The target was an Fe2OG dioxygenase domain-containing protein from Pseudomonadota: MIREGIRGDLTQWLEPGESEACDEYLGVMDSLRQALNASLFLGLEDFECHFALYPPGAYYQKHVDRFRDDDARTVSAVLYLNDAWLPEHGGALRLHLPQRQVDIQPTGGSLVVFMSAGTEHEVLPASRDRLSLTGWFRRRNESLLQLS

The starting binder was a 125-residue nanobody (VHH): QVQLVESGGGSVQAGGSLRLSCAASGSISSIYTMGWFRQAPGKEREGVAALHTDDGSTYYADSVKGRFTVSLDNAKNTVYLQMNSLKPEDTALYYCAAFEKSQLLFPGSDEYTYWGQGTQVTVSA

Folding the sequences together gives this model.
Amino acid sequence: MIREGIRGDLTQWLEPGESEACDEYLGVMDSLRQALNASLFLGLEDFECHFALYPPGAYYQKHVDRFRDDDARTVSAVLYLNDAWLPEHGGALRLHLPQRQVDIQPTGGSLVVFMSAGTEHEVLPASRDRLSLTGWFRRRNESLLQLS
Amino acid sequence: QVQLVESGGGSVQAGGSLRLSCAASGSISSIYTMGWFRQAPGKEREGVAALHTDDGSTYYADSVKGRFTVSLDNAKNTVYLQMNSLKPEDTALYYCAAFEKSQLLFPGSDEYTYWGQGTQVTVSA
């Protein structure tokens, strides 16, 4: 689907499987899924993602990604797509970890991966467009493989 | 900080059973997953069984399905691994692990991933 007011490259990455760049990213994420399963034994079965655009001044209040009606989300992954990002642009991803706060700049090419169930985070306002690919590794789907 | 103390390891003949225990203490309200890993000499550490505290679901390695059962006693904050029909290839150092709900995985830090000291399981032919 092409979005009005967004350039064609943004439209392509909103529909995974229709772009070579998106397919390469999904391939990398499948390798990451396997590595996470090997090291943390989380039982991750798939990955879903979409583009996210925050215009200047937009923000997202502190929240966790796991919702009660979509409890399959286990690991969150965000790839930032912004070029030439400077600290004065703002827009940090602020993670609220048990004993410290971490601000991560949305620098293009940066990948952030965190647990969906309890990692409180927020998006601080930025002075420019802030682009990301936001996605989730899921532990189970509607199949009998809930392992329950 | 979370501390994990394993017990229950030992030597057993093939076909026998053992039950491993892992008692968790400290700041345990934030733990999302508790589970068991094992490492045999010359091999990489592999996951064995895990239990997710949010919904009680469990996950097993294919090599142990039907023989091993992971369970949690919430009152004692203790996870168990019941190992039945043991085989010589189950011989390994078994580790308990606990992972916090709130955790940055990459760019990585494992400060919110906790490991026990390991308990040896030896299965004789």

The site combined a hydrophobic surface, formed by target Leu36, Leu40, Phe41 and the Leu111–Met115 strand, with a basic patch at Arg66 and Arg139. The binder's CDR3 loop lay along the strand, while CDR1 and CDR2 faced the arginines. Numbering is sequential along each chain rather than by an antibody scheme.

All structures and binding effects described here were computed, not measured. Each step changed two residues of the parent, the best design up to that point, so neither change was tested alone.

## Step 1: K101A/D110L

In CDR3, Lys101 formed a backbone hydrogen bond with target Gly118, while Asp110 had no stable contact. What K101A/D110L did, in the model, was boost binding, and the variant became the parent. Leu110 packed against target Leu36, Ala101 only grazed the surface, and binder Asp55 gained a hydrogen bond to target Asn141. Replacing an idle charge with a leucine beside a hydrophobic helix probably helped.

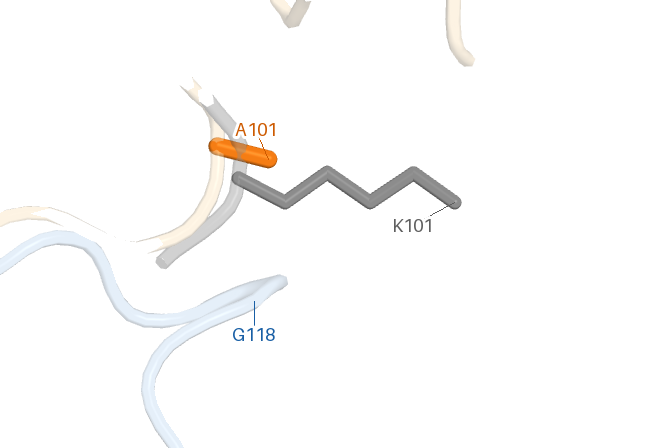
K101A near target Gly118, with the old side chain gray, the new one orange and the target blue. The close-ups each come from a single predicted structure, whose polar contacts are dashed; some don't hold up in repeat predictions, and the text doesn't count them.

## Step 2: S102D/E111R

Binder Ser102 touched target Pro98 and hydrogen-bonded to the Gly118 backbone; binder Glu111 brushed target Leu40. Predicted binding moved downward relative to the parent, which was kept. Asp102 formed a salt bridge with target Arg100, and binder Arg111 found no partner. The new ion pair may not have repaid the loss of serine's close fit.

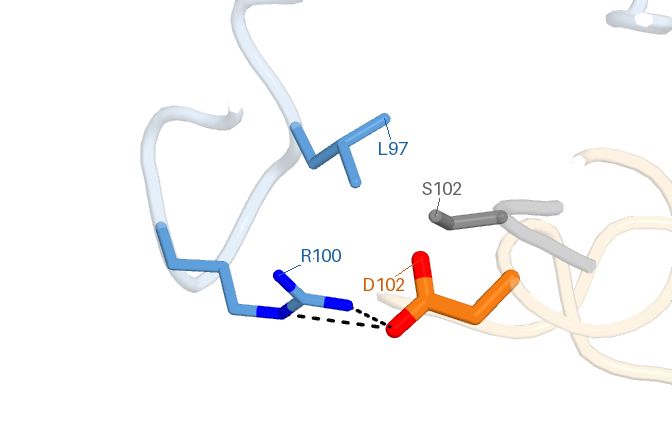
S102D with target Leu97 and Arg100, the old binder superimposed on the new pose.

## Step 3: T33L/D55Y

Thr33 in CDR1 barely reached target Leu42, while Asp55 in CDR2 bonded to target Arg139 and Asn141. For this pair, predicted binding got much worse. Leu33 packed against Leu42, and Tyr55 against target Arg66 and Asp69, but binder Tyr32 lost several contacts. Removing a salt bridge and displacing Tyr32 were both plausible costs.

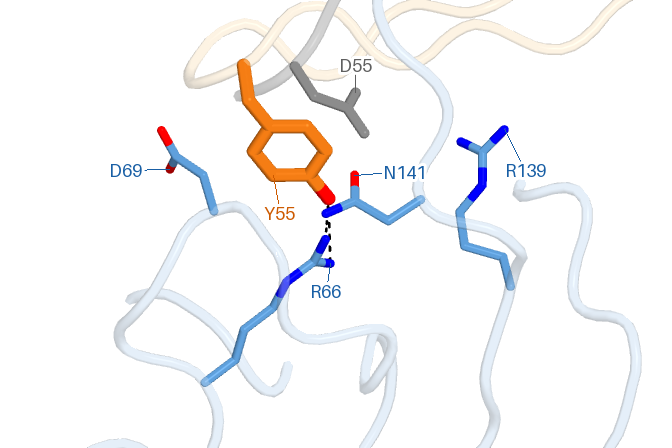
D55Y among target Arg66, Asp69, Arg139 and Asn141.

## Step 4: F99Y/F106E

Binder Phe99 rested on target Leu40 and Met115. Binder Phe106 lay on target Leu111 and Val113, pairing with the Val113 backbone. Modeling suggested that the variant lost much of its affinity. Tyr99 kept both contacts, whereas Glu106 held none. The likelier cause was the charge, poorly suited to a hydrophobic strand.

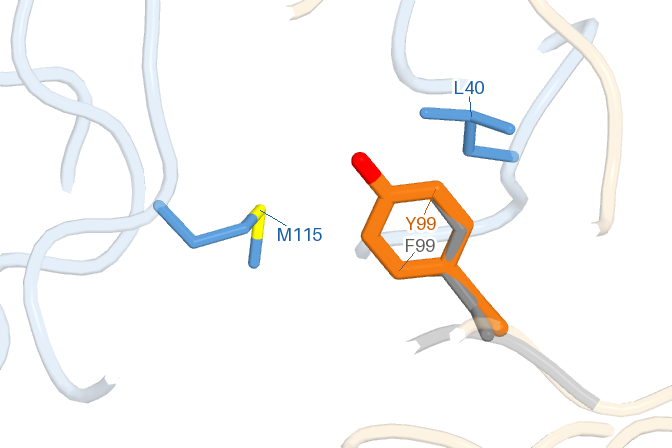
F99Y beside target Leu40 and Met115.

## Step 5: L104F/Y112D

Binder Leu104 touched target Leu95, while binder Tyr112 packed on target Leu40 and hydrogen-bonded to its backbone. The predicted effect was a sharp reduction in binding. Phe104 reached target Leu95, Leu97 and Ile104, but Asp112 lost contact and binder Leu110 left target Leu36. The broader packing at 104 apparently could not offset those losses.

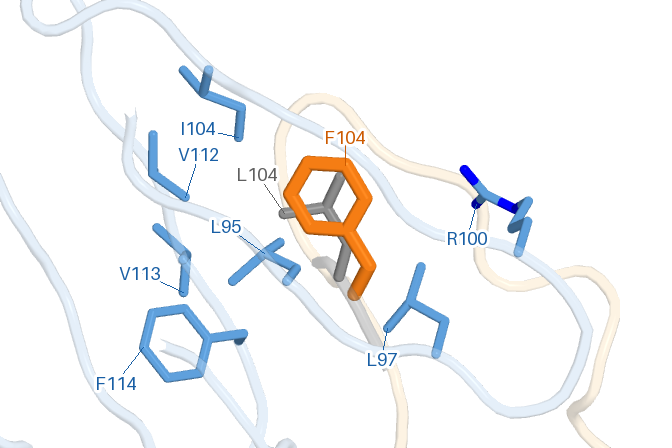
L104F amid target residues including Leu95, Leu97 and Ile104.

## Step 6: F99I/A101G

Binder Phe99 spanned target Leu40 and Met115, and Ala101 sat lightly against target Met115, Gly118 and Thr119. Per the model, binding fell far below the parent's. Ile99 retained only Leu40, Gly101 still skimmed the surface, and binder Ser102 lost its bond to Gly118. Isoleucine's shorter reach and glycine's flexibility may both have loosened the loop.

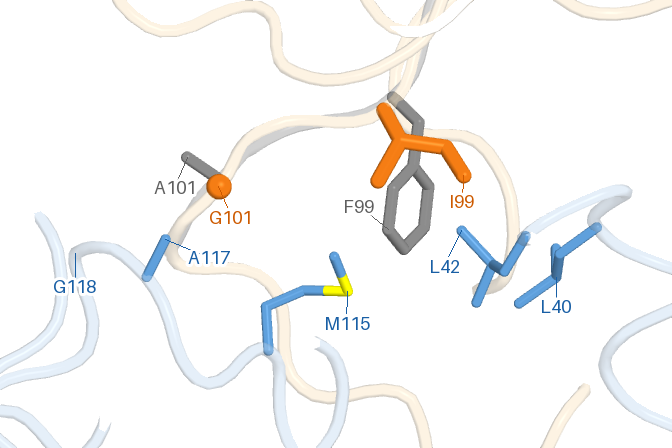
F99I/A101G near target Leu40, Met115 and Gly118.

## Step 7: D55E/L105R

Binder Asp55 bonded to target Arg139 and Asn141. Binder Leu105 nestled among target Leu40, Val75, Val113, Phe114 and Met115, and paired with the Val113 backbone. Here, computed binding became much weaker. Glu55 formed salt bridges with both Arg66 and Arg139, but Arg105 scarcely touched Val113 and the binder shifted. The hydrophobic pocket probably could not accommodate a long, charged side chain.

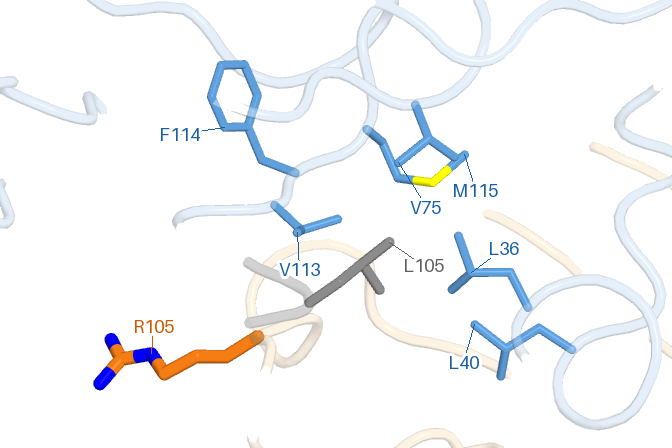
L105R at the pocket around target Leu40, Val75, Val113 and Met115.

## Step 8: A101H/L110S

Binder Ala101 lay close to target Met115, Gly118 and Thr119, and Leu110 packed on target Leu36. Modeling indicated a large loss of affinity. The variant had no reliable placement, so its contacts could not explain the result. Histidine may have crowded the loop, while serine offered little to a hydrophobic helix.

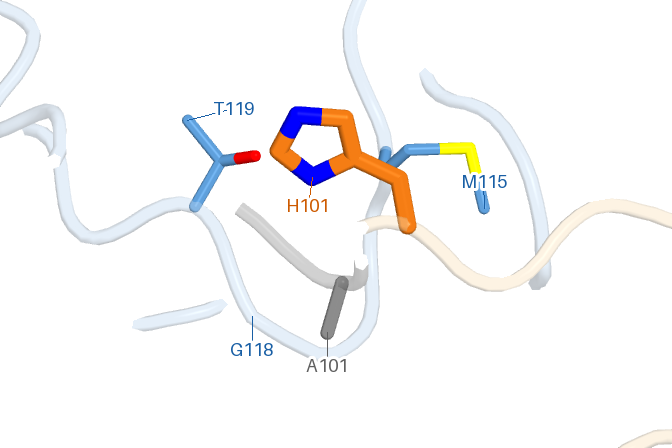
A101H near target Met115, Gly118 and Thr119, with the variant laid onto the parent's pose.

## Step 9: D54G/Y59N

In CDR2, Asp54 formed salt bridges with target Arg66 and Arg139, and Tyr59 covered target Leu42 and Gly43. What these changes did was greatly reduce predicted binding. Gly54 made no lasting contact, and Asn59 touched target Phe41 instead. Leaving the two arginines without their shared partner was a likely penalty.

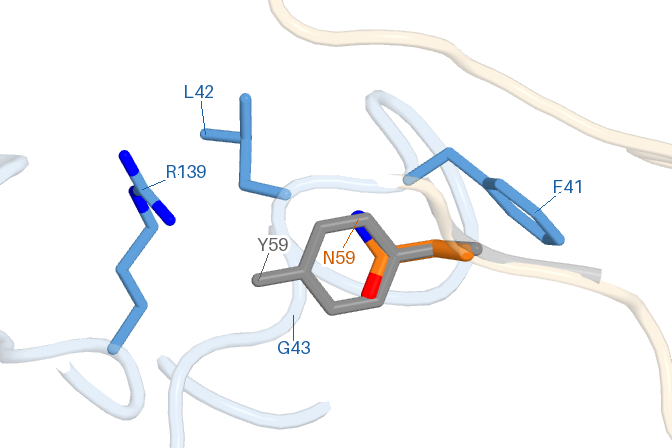
Y59N beside target Phe41, Leu42, Gly43 and Arg139.

## Step 10: D54L/F106N

Binder Asp54 bridged the two target arginines, and Phe106 held target Leu111 and Val113. Relative to the parent, modeled binding dropped steeply. The binder moved, leaving Leu54 just grazing target Ala117 and Gly118, and Asn106 without a steady partner. Both changes seemed mismatched: a nonpolar residue at the basic patch and a polar one at the hydrophobic strand.

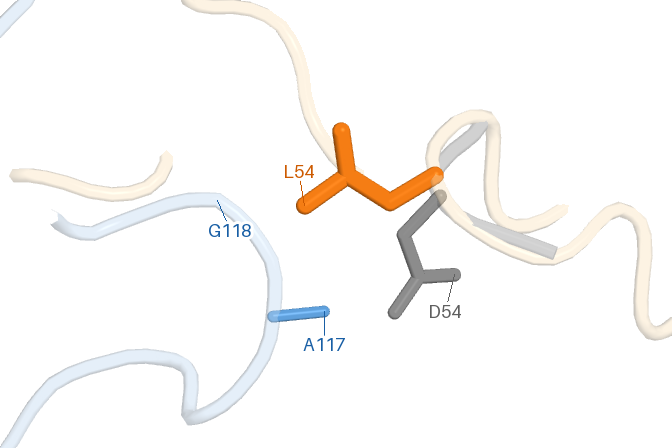
D54L near target Ala117 and Gly118, the old binder superimposed on the new pose.

## Step 11: Y59P/P107D

Binder Tyr59 lay over target Leu42 and Gly43, while Pro107 brushed target Leu111. With these changes, predicted binding got worse. The pose shifted, Pro59 met target Phe41, and Asp107 had no stable contact. Because proline restricts the backbone, introducing one and removing another may have altered both loops.

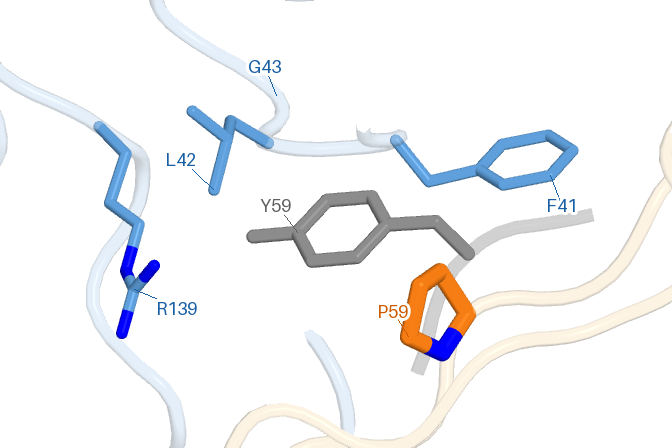
Y59P beside target Phe41, Leu42, Gly43 and Arg139.

## Step 12: E100L/Q103S

Binder Glu100 lightly touched target Pro98 and Met115. Binder Gln103 used its backbone to hydrogen-bond with target Met115 and Thr119. Modeling suggested that the binder gained affinity, and this variant became the parent. Leu100 remained peripheral and Ser103 kept both bonds, while binder Phe37 and His52 picked up contacts with target Phe41. The changed residues' own contacts did not explain the gain, though shedding a charge near nonpolar residues may have contributed.

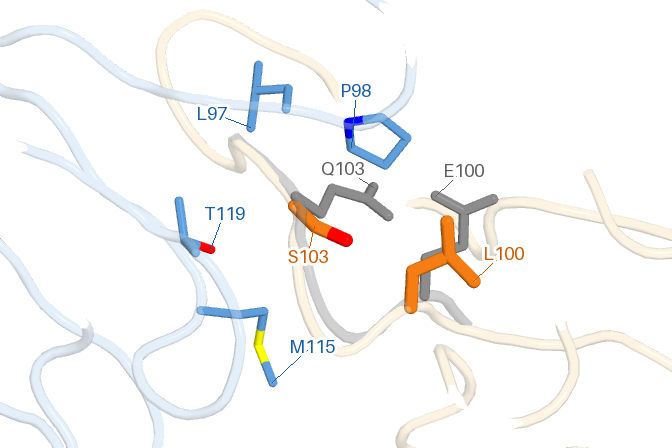
E100L/Q103S near target Leu97, Pro98, Met115 and Thr119.

## Step 13: A101L/S103Q

In the new parent, Ala101 made a backbone bond with target Gly118, and Ser103 made backbone bonds with target Met115 and Thr119. The computed effect of A101L/S103Q was to weaken binding greatly. Leu101 packed on Gly118, but all those bonds disappeared. Since Gln103 had bonded well in earlier designs, the branched leucine was the likelier obstacle.

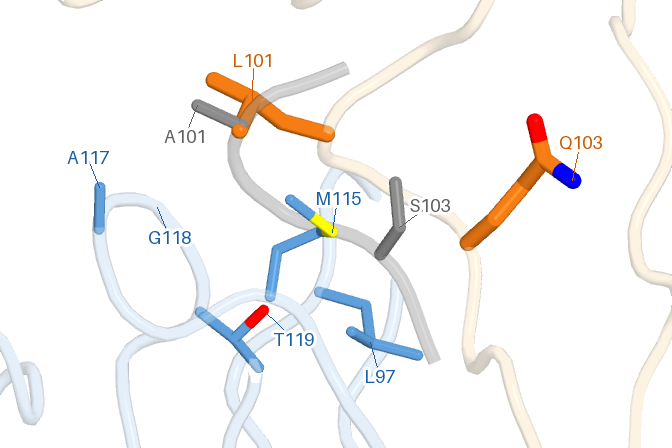
A101L/S103Q near target Met115, Gly118 and Thr119.

## Step 14: Y32I/P107Y

Tyr32 in CDR1 packed on target Leu42, Thr74, Met115 and Ala117 and hydrogen-bonded to Arg66 and Arg139. Binder Pro107 grazed target Leu111. According to the model, binding declined sharply. In a shifted pose, Ile32 kept only Met115, and Tyr107 met target Leu32. Isoleucine probably lacked the reach, as well as the hydroxyl, to join the hydrophobic and basic regions.

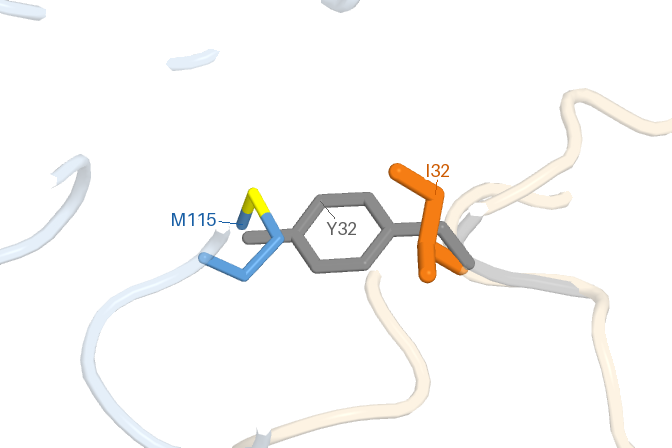
Y32I beside target Met115, the old binder superimposed on the new pose.

## Step 15: D54E/S102L

Binder Asp54 paired with target Arg66 and Arg139, while Ser102 fitted against target Pro98 and Gly118, bonding to the latter's backbone. For this variant, predicted binding was far poorer. No dependable pose emerged to show why. Glutamate preserved the charge but lengthened the side chain, and leucine added bulk while removing a hydroxyl; either could have spoiled the fit.

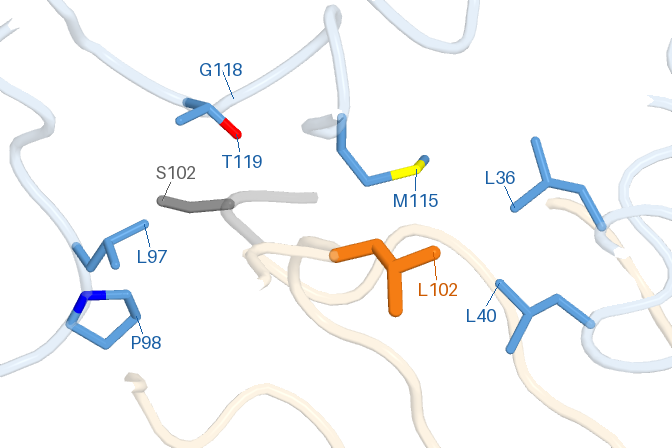
S102L near target Pro98, Gly118 and Thr119, with the variant laid onto the parent's pose.

## Step 16: D55Y/P107I

Binder Asp55 formed a salt bridge with target Arg139, and Pro107 made slight contact with target Leu111. Modeling pointed to a major loss of affinity. The complex was too uncertain for contacts to be read. The outcome echoed step 3, which also contained Tyr55, although every variant lacking Pro107 had fared poorly too.

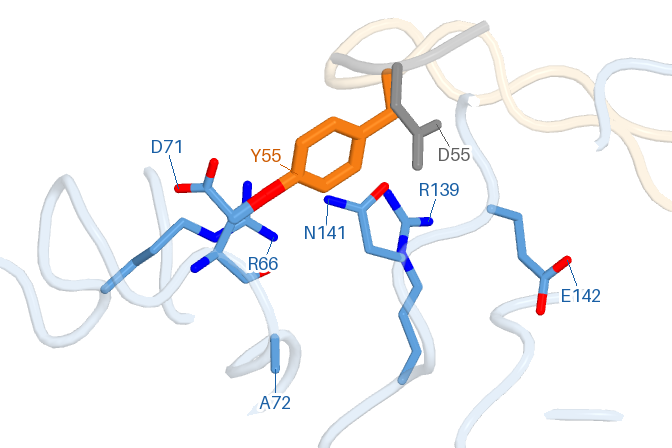
D55Y near target Arg66, Arg139 and Asn141.

## Step 17: H52Y/Y112V

His52 in CDR2 hydrogen-bonded to the target Phe41 backbone and packed on Leu42 and Arg139. Binder Tyr112 both covered and bonded to target Leu40. What H52Y/Y112V did was cut predicted binding substantially. Tyr52 bonded to the Leu42 backbone and still touched Arg139, but Val112 lost contact. As in step 5, binder Leu110 left target Leu36, suggesting that Tyr112 helped position this part of CDR3.

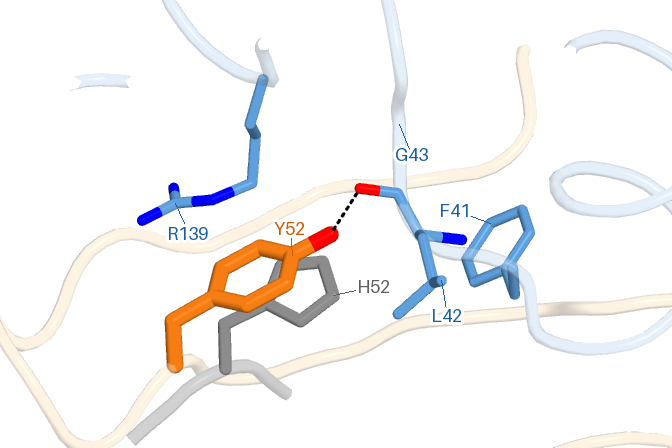
H52Y beside target Phe41, Leu42, Gly43 and Arg139.

## Step 18: A101L/S103N

Binder Ala101 and Ser103 made backbone bonds with target Gly118, Met115 and Thr119. Per the model, binding moved far downward. Leu101 again packed on Gly118, Asn103 merely brushed target Phe114 and Met115, and the bonds were lost. The resemblance to step 13 implicated Leu101, which perhaps displaced the loop backbone.

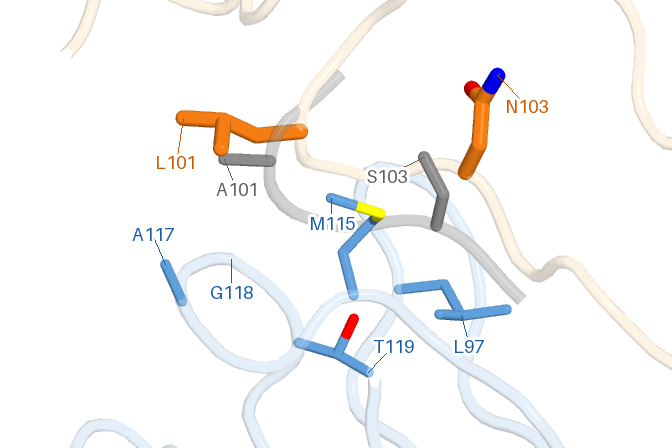
A101L/S103N near target Met115, Gly118 and Thr119.

## The resulting design

The best design came from step 12 and carried E100L/K101A/Q103S/D110L. It had a confidently modeled interface and was predicted to bind far better than the starting nanobody.

Its sequence was: QVQLVESGGGSVQAGGSLRLSCAASGSISSIYTMGWFRQAPGKEREGVAALHTDDGSTYYADSVKGRFTVSLDNAKNTVYLQMNSLKPEDTALYYCAAFLASSLLFPGSLEYTYWGQGTQVTVSA

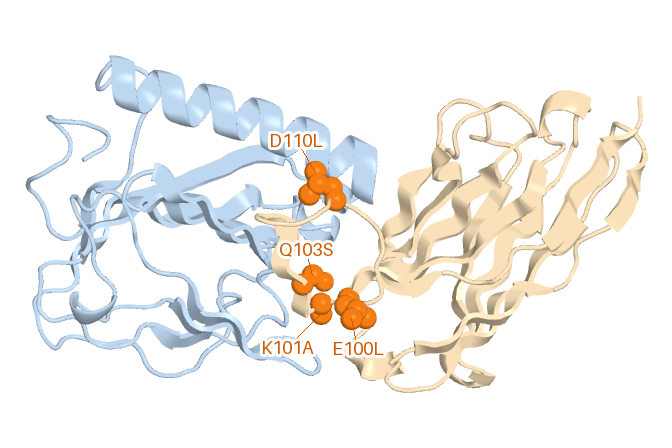
The final complex, with the target pale blue, the binder pale orange and the changed side chains as orange spheres.

## What the target favored

The predictions favored a CDR3 that combined backbone hydrogen bonds with hydrophobic packing. Binder Leu105 and Phe106 paired with target Val113 and covered the surrounding nonpolar surface, flanked by Phe99 and Leu104. Leucine at 110 reached the helix at target Ala35 and Leu36, and tyrosine at 112 supplied both a ring and a hydrogen bond to target Leu40. Alanine at 101 and serines at 102 and 103 suited the close approach to target Met115, Gly118 and Thr119, although Lys101 and Gln103 had also allowed backbone bonding.

At the basic patch, the models favored aspartates at binder positions 54 and 55, supported by His52 and Ser57. Binder Tyr32 linked that patch to the hydrophobic surface, and Tyr59 packed on target Phe41.

Because changes came in pairs, these preferences remained inferences. They argued against charged or polar residues at binder positions 105 and 106, leucine or histidine at 101, and replacing Tyr32, Ser102, Pro107, Tyr112 or the two CDR2 aspartates. New contacts seldom raised predicted binding when established ones were sacrificed; both gains came with replacing a weakly engaged acidic residue by leucine while the central packing stayed in place.